Researcher: Which surface of the target does the binder cover?

Modeller: The target is a ribosomal protein S18 acetylase RimI-like enzyme from Cellulomonadaceae. An 83-residue minibinder lays its sheet over an arginine-rich strand and parts of two helices, a patch mixing charged and greasy side chains. All structures and effects on binding here are a model's predictions, presumably reasonable guesses rather than measurements.

Researcher: The target sequence is MPDLSTDPAPAASLDDLLVRRATIGDRDAVWPLVQEIPGDEPDRAAYDRSFGPLVSALDTYLVVAEDPTEGLVGYLLANYHRTMAAGGTVVWVEEVAVLPDVRGRGVGRALVAAAETWSRSVGAVRMSLATPLSGDFYRALGYREDATYFTTDLD

The binder starts as MRIEDYPLLRRELKENDKNVAVSRIFEIRDNDGEISYEVEAFIYDQDGDVKVDVEVRTKDKEDAKLLYDILLFILIIIYKALQ

What happens with S23I, R24M and E40Q, in the binder's second and third strands?

Modeller: The modelled interface deteriorates, and the mutant has no reliable placement. Binder S23 has no stable contact to lose, but R24 hydrogen-bonds to the backbone of target A22 and V55, and E40 to that of target I24. Methionine cannot replace arginine's bonds, a possible cause, though the three mutations are not separated.

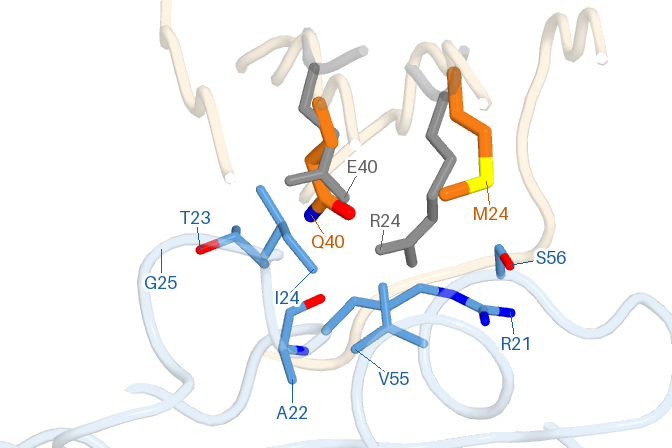
R24M and E40Q, overlaid on the earlier pose near target A22, I24 and V55, with old side chains gray, new ones orange and target residues blue. In every panel, a dashed line is a polar contact in that particular model; the text counts only contacts that most of the models share.

Researcher: And G48I in a loop, with E55L in the fourth strand?

Modeller: Against the starting design, the modelled interface deteriorates, leaving the pose uncertain. Binder G48 only grazes target D48, R49 and P53, while E55 hydrogen-bonds to target T23 and G25. Isoleucine may strain a turn suited to glycine, and leucine offers no polar group; either could matter.

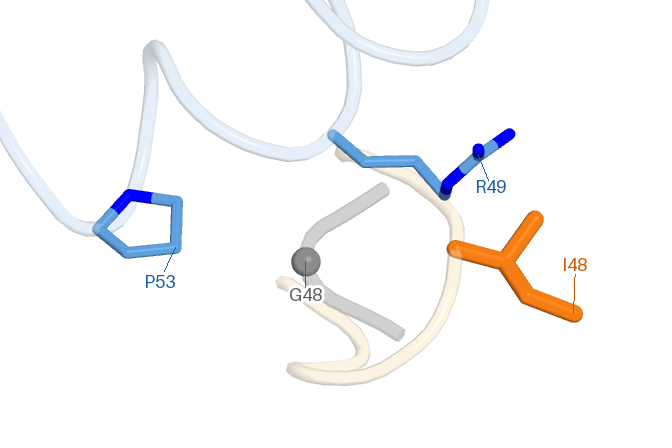
G48I, overlaid on the earlier pose beside target R49 and P53.

Researcher: What about R24K, F26H and D53K, across the sheet?

Modeller: The modelled interface deteriorates, with no dependable docking. Originally, binder F26 rests on target R21 and T23, D53 lies against target I24, and R24 makes its backbone bonds. Lysine has fewer hydrogen-bond donors than arginine, and the extra positive charge may suit this arginine-rich surface poorly.

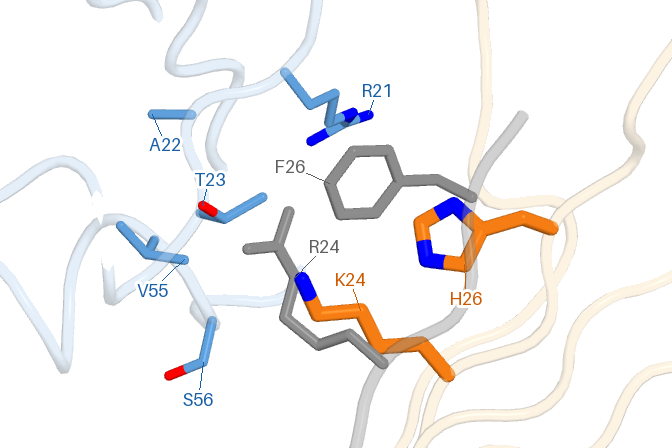
R24K and F26H near target R21, T23 and V55.

Researcher: How does F42L in the third strand fare with D47N in the following loop?

Modeller: This mutant's modelled interface deteriorates, and its position is unresolved. Binder F42 lies across target I24, G52, V55 and S56, whereas D47 merely brushes target R49. Leucine may cover that patch less well than a ring, though the lost charge could contribute.

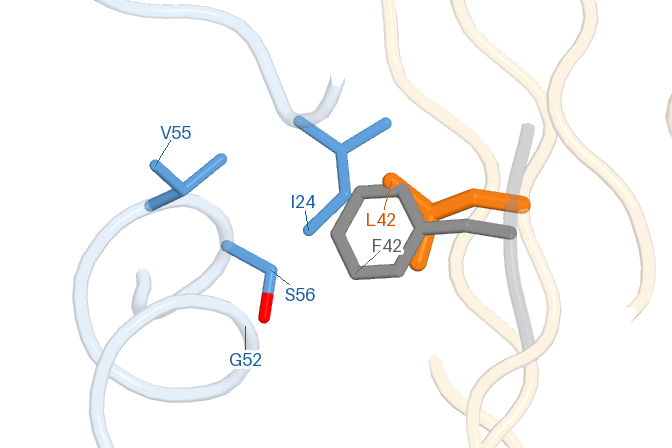
F42L beside target I24, G52, V55 and S56.

Researcher: Take E4Q, in the first strand, with F42R and E55D.

Modeller: The modelled interface deteriorates and no trustworthy pose emerges, so the starting design remains the running best. Binder E4 has no lasting contact to give up. Arginine would bring charge to the largely nonpolar patch under F42, and aspartate shortens the reach toward target T23 and G25. Their separate effects are unknown.

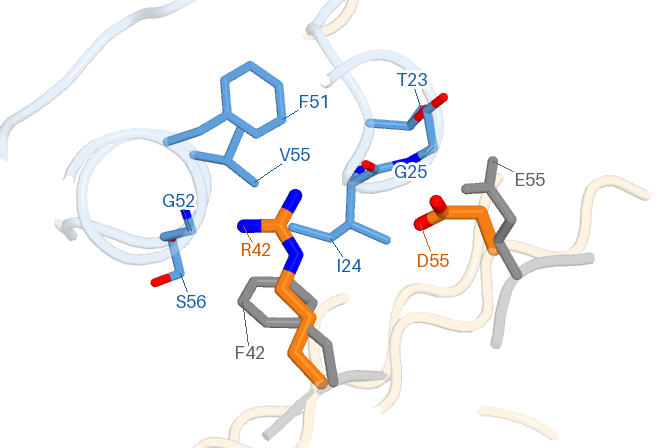
F42R and E55D, overlaid on the earlier pose near target T23, I24, G25 and V55.

Researcher: What do R10P, R29Q and Y44F do, one in each of the first three strands?

Modeller: They leave the modelled interface about the same and are not kept. Binder R10's bond to the target S56 backbone gives way to a faint touch on L58, and Q29 loses a marginal contact with target L18. F44 covers target G52 and P53 as tyrosine does. The pose shifts, trading some packing on target T23 and V55 for a bond from binder G48 to target R27, so gains may offset losses.

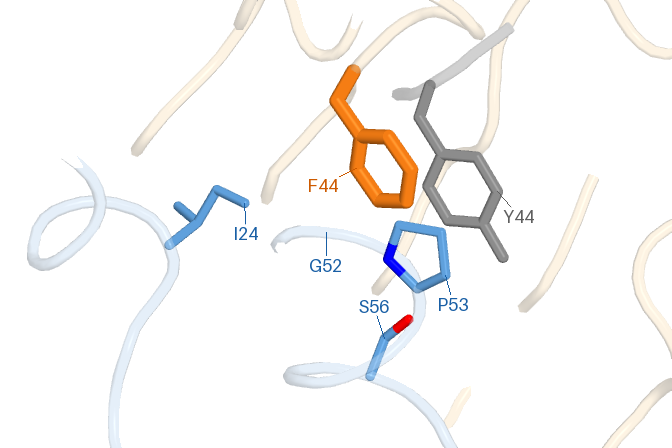
Y44F beside target G52, P53 and S56.

Researcher: And E55H alone, in the fourth strand?

Modeller: The modelled interface improves, making this the running best. Histidine gives up glutamate's bonds to target T23 and G25 and hardly reaches T23, so those bonds are dispensable. The binder shifts: Y44 gains packing on target I24 and a hydrogen bond to S56, and P7 meets target L58, while binder V22 and R24 lose contacts. The benefit probably comes from this repositioning.

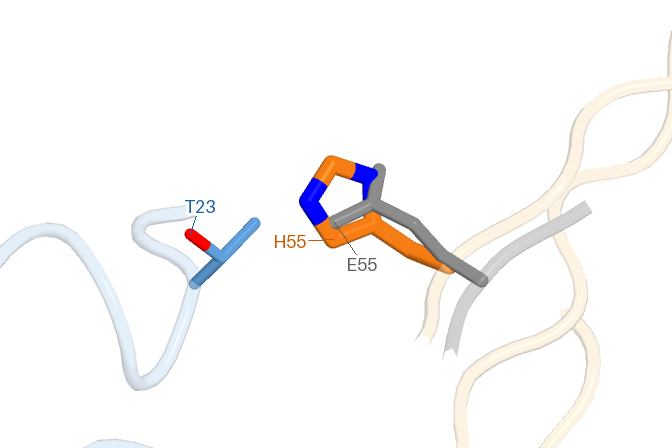
E55H near target T23, with the old binder overlaid on the new pose.

Researcher: What does D5F do in the first strand?

Modeller: The modelled interface deteriorates sharply, and the binder has no convincing placement. Its D5 only skims target R21 and S121, which hardly explains so large an effect. Perhaps a negative charge near that arginine helps, or the ring fits badly.

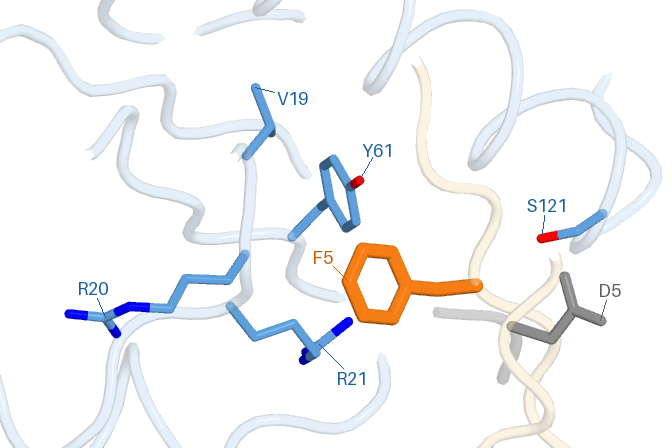
D5F near target R21, Y61 and S121.

Researcher: How about F26W and F42Y in the sheet, with V50I in a loop?

Modeller: Together they improve the modelled interface, and all three enter the running best. Binder W26 keeps the ring contact with target R21, Y42 stays on target I24 and S56, and I50 reaches target R27 as well as I24. Binder I3 gains target L18, while P7 leaves L58 and D53 loses a bond to target G25. Larger side chains of similar character may fill the interface better, but none can be credited individually.

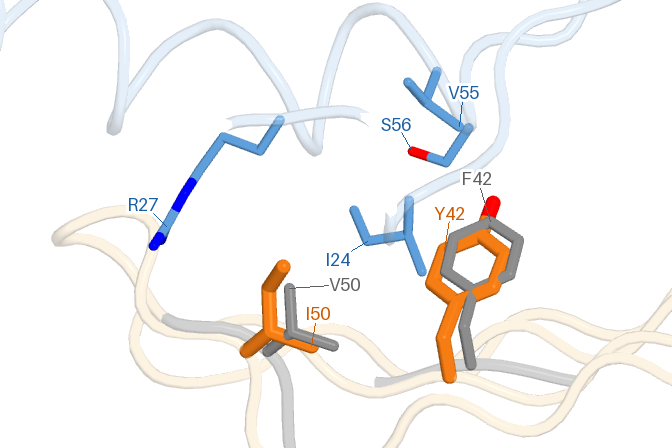
F42Y and V50I near target I24, R27 and S56.

Researcher: What of R2L, at the start of the first strand?

Modeller: A large deterioration of the modelled interface follows, with the docking left uncertain. In the running best, binder R2 rests against target A114. Leucine could also pack on alanine, so that contact does not explain the result.

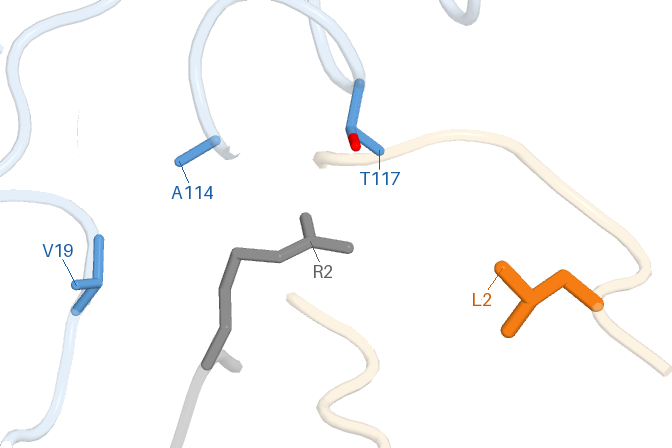
R2L, overlaid on the earlier pose near target V19, A114 and T117.

Researcher: Suppose Y42F restores the original ring, alongside D47S and D53E.

Modeller: The modelled interface deteriorates, though little visibly changes. Binder F42 still covers target I24 and S56, S47 remains peripheral at target D48 and R49, and E53 stays on I24 while adding a bond to the target G25 backbone. These contacts do not account for the decline.

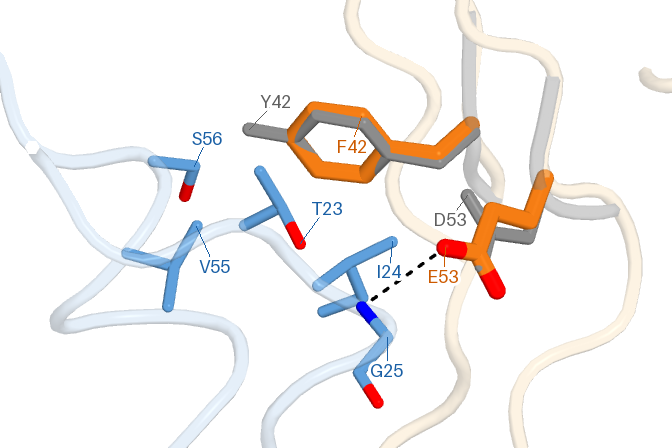
Y42F and D53E near target I24, G25 and S56.

Researcher: And Y6T with P7K, neighbours in the first strand?

Modeller: The modelled interface improves greatly, and both join the running best. Neither old residue holds a stable contact, nor does K7, but binder T6 packs against and hydrogen-bonds to target R21. The pose shifts, and the backbones of binder M1 and R2 pair with target D15 and L17. Binder D5's salt bridge to R21 goes, as do the I3 contact with target L18 and the R10 bond to target S56. Removing proline, which lacks a backbone NH, may favor strand pairing, though neither mutation appears alone.

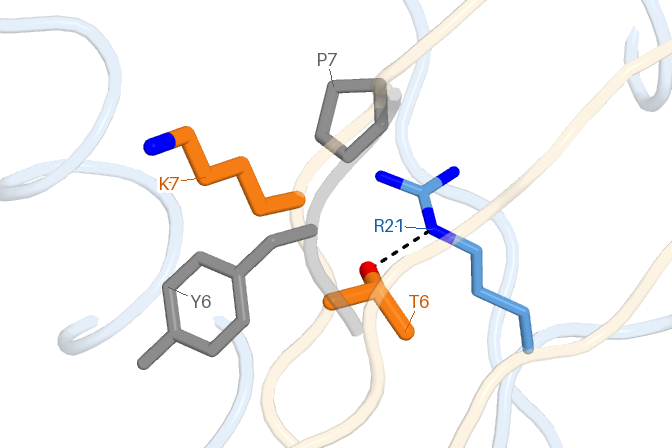
Y6T and P7K near target R21.

Researcher: What comes of R2A in that strand, Y44L in the third and D49P in a loop?

Modeller: The modelled interface deteriorates markedly. Binder A2 keeps the backbone bonds to target L17 and V19, and P49, like aspartate, scarcely meets target R27. L44 still touches target I24 and G52, but loses tyrosine's packing on P53 and its bond to the G52 backbone. That makes Y44L the likeliest cause, without isolating it.

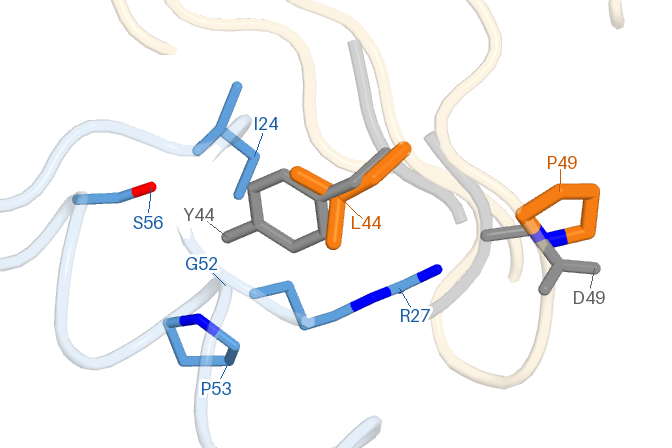
Y44L and D49P near target I24, R27, G52 and P53.

Researcher: What about R2H by itself?

Modeller: The modelled interface is essentially unchanged, so the running best keeps arginine. Histidine makes the same backbone bonds to target L17 and V19, suggesting that the main chain does the work in this pose. The leucine result belongs to the earlier pose, so tolerance of nonpolar residues remains uncertain.

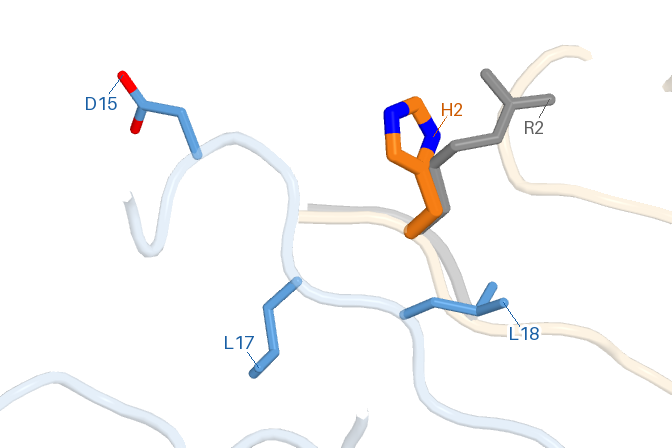
R2H beside target D15, L17 and L18.

Researcher: And D47P, in the loop after the third strand?

Modeller: The modelled interface holds steady, and the mutation is not adopted. Both residues only graze target D48 and R49, and the turn apparently accommodates proline.

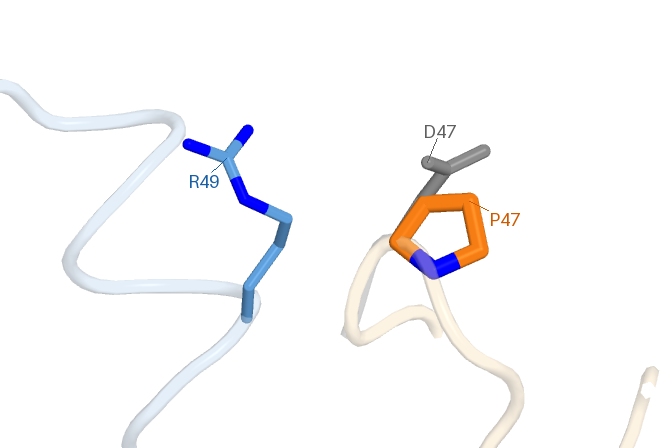
D47P near target R49.

Researcher: How does T6F fare in the first strand?

Modeller: It makes no real difference to the modelled interface, and threonine stays. Phenylalanine loses the hydrogen bond to target R21 but packs on R21, Y61 and V63. Binder E38 and E40 gain salt bridges to R21, while binder R24 brings a like charge close. These changes may balance out; threonine's hydroxyl seems replaceable.

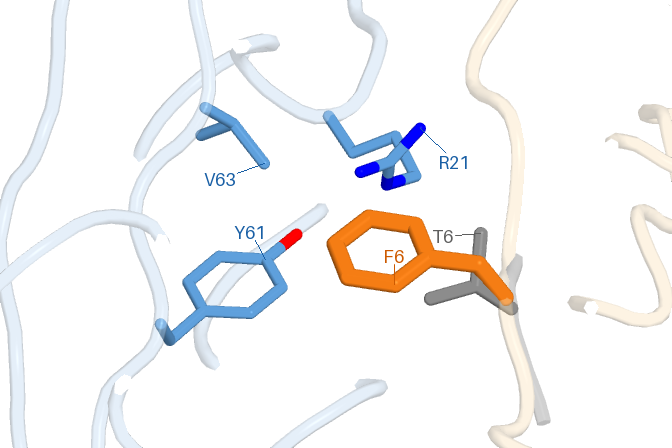
T6F beside target R21, Y61 and V63.

Researcher: What happens with E4I, Y44L and D53E, in the first, third and fourth strands?

Modeller: The modelled interface deteriorates steeply. Binder I4 keeps its contacts with target L18 and V19 and adds R20, while E53 stays on target I24. L44 again loses target P53 and the G52 bond. Binder I3 leaves target A110 and T6 leaves R21, although E38 and E40 gain salt bridges there. Both Y44L mutants fare very poorly, pointing to the tyrosine, but each carries other mutations.

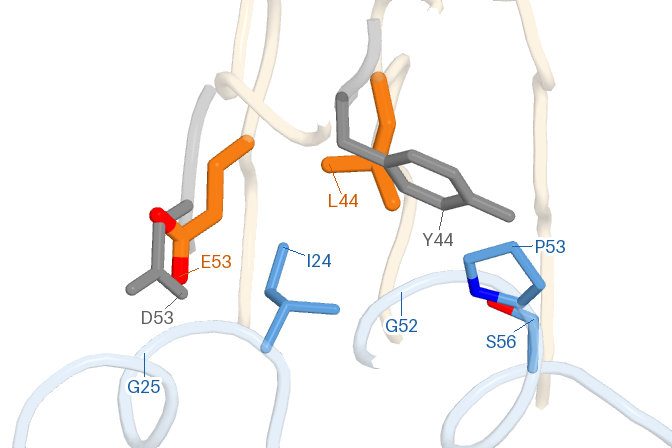
Y44L and D53E near target I24, G52 and P53.

Researcher: Which design is best overall?

Modeller: The one carrying Y6T, P7K, F26W, F42Y, V50I and E55H. Its modelled interface improves greatly on the start and is predicted with confidence. Its sequence is MRIEDTKLLRRELKENDKNVAVSRIWEIRDNDGEISYEVEAYIYDQDGDIKVDVHVRTKDKEDAKLLYDILLFILIIIYKALQ

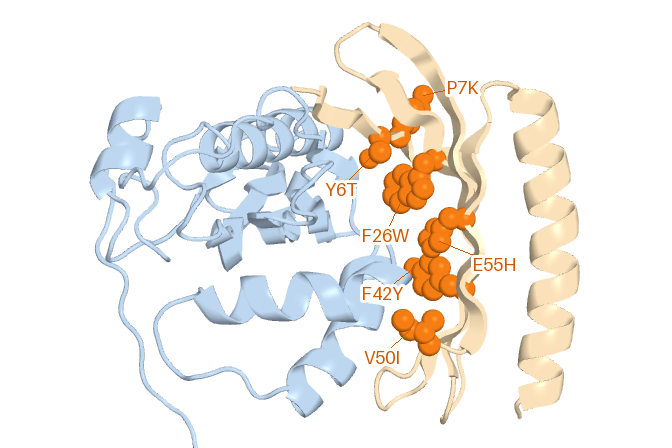
The whole final complex, with the target pale blue, the binder pale orange and side chains differing from the start as orange spheres.

Researcher: So what does this target want from a binder?

Modeller: The predictions favor an edge strand, binder M1 to E4, pairing with the backbone of target D15, L17 and V19, with nonpolar I3 against target V19, A110 and A114. Binder position 2 accepts arginine or histidine. Target R21 is covered by W26 and by threonine or phenylalanine at binder position 6.

They also favor aromatic residues at binder positions 42 and 44, best supported as tyrosines bonding to target S56 and G52, which surround target I24 together with binder I50 and D53. Binder R11 and R24 supply bonds to the backbone of target S56 and V55, and histidine is preferred to glutamate at binder position 55.

The clearest changes to avoid are D5F and R2L, each unfavorable alone in an earlier pose. Evidence from combined mutations also argues against losing the rings at binder positions 42 and 44, replacing R24 or restoring proline at position 7.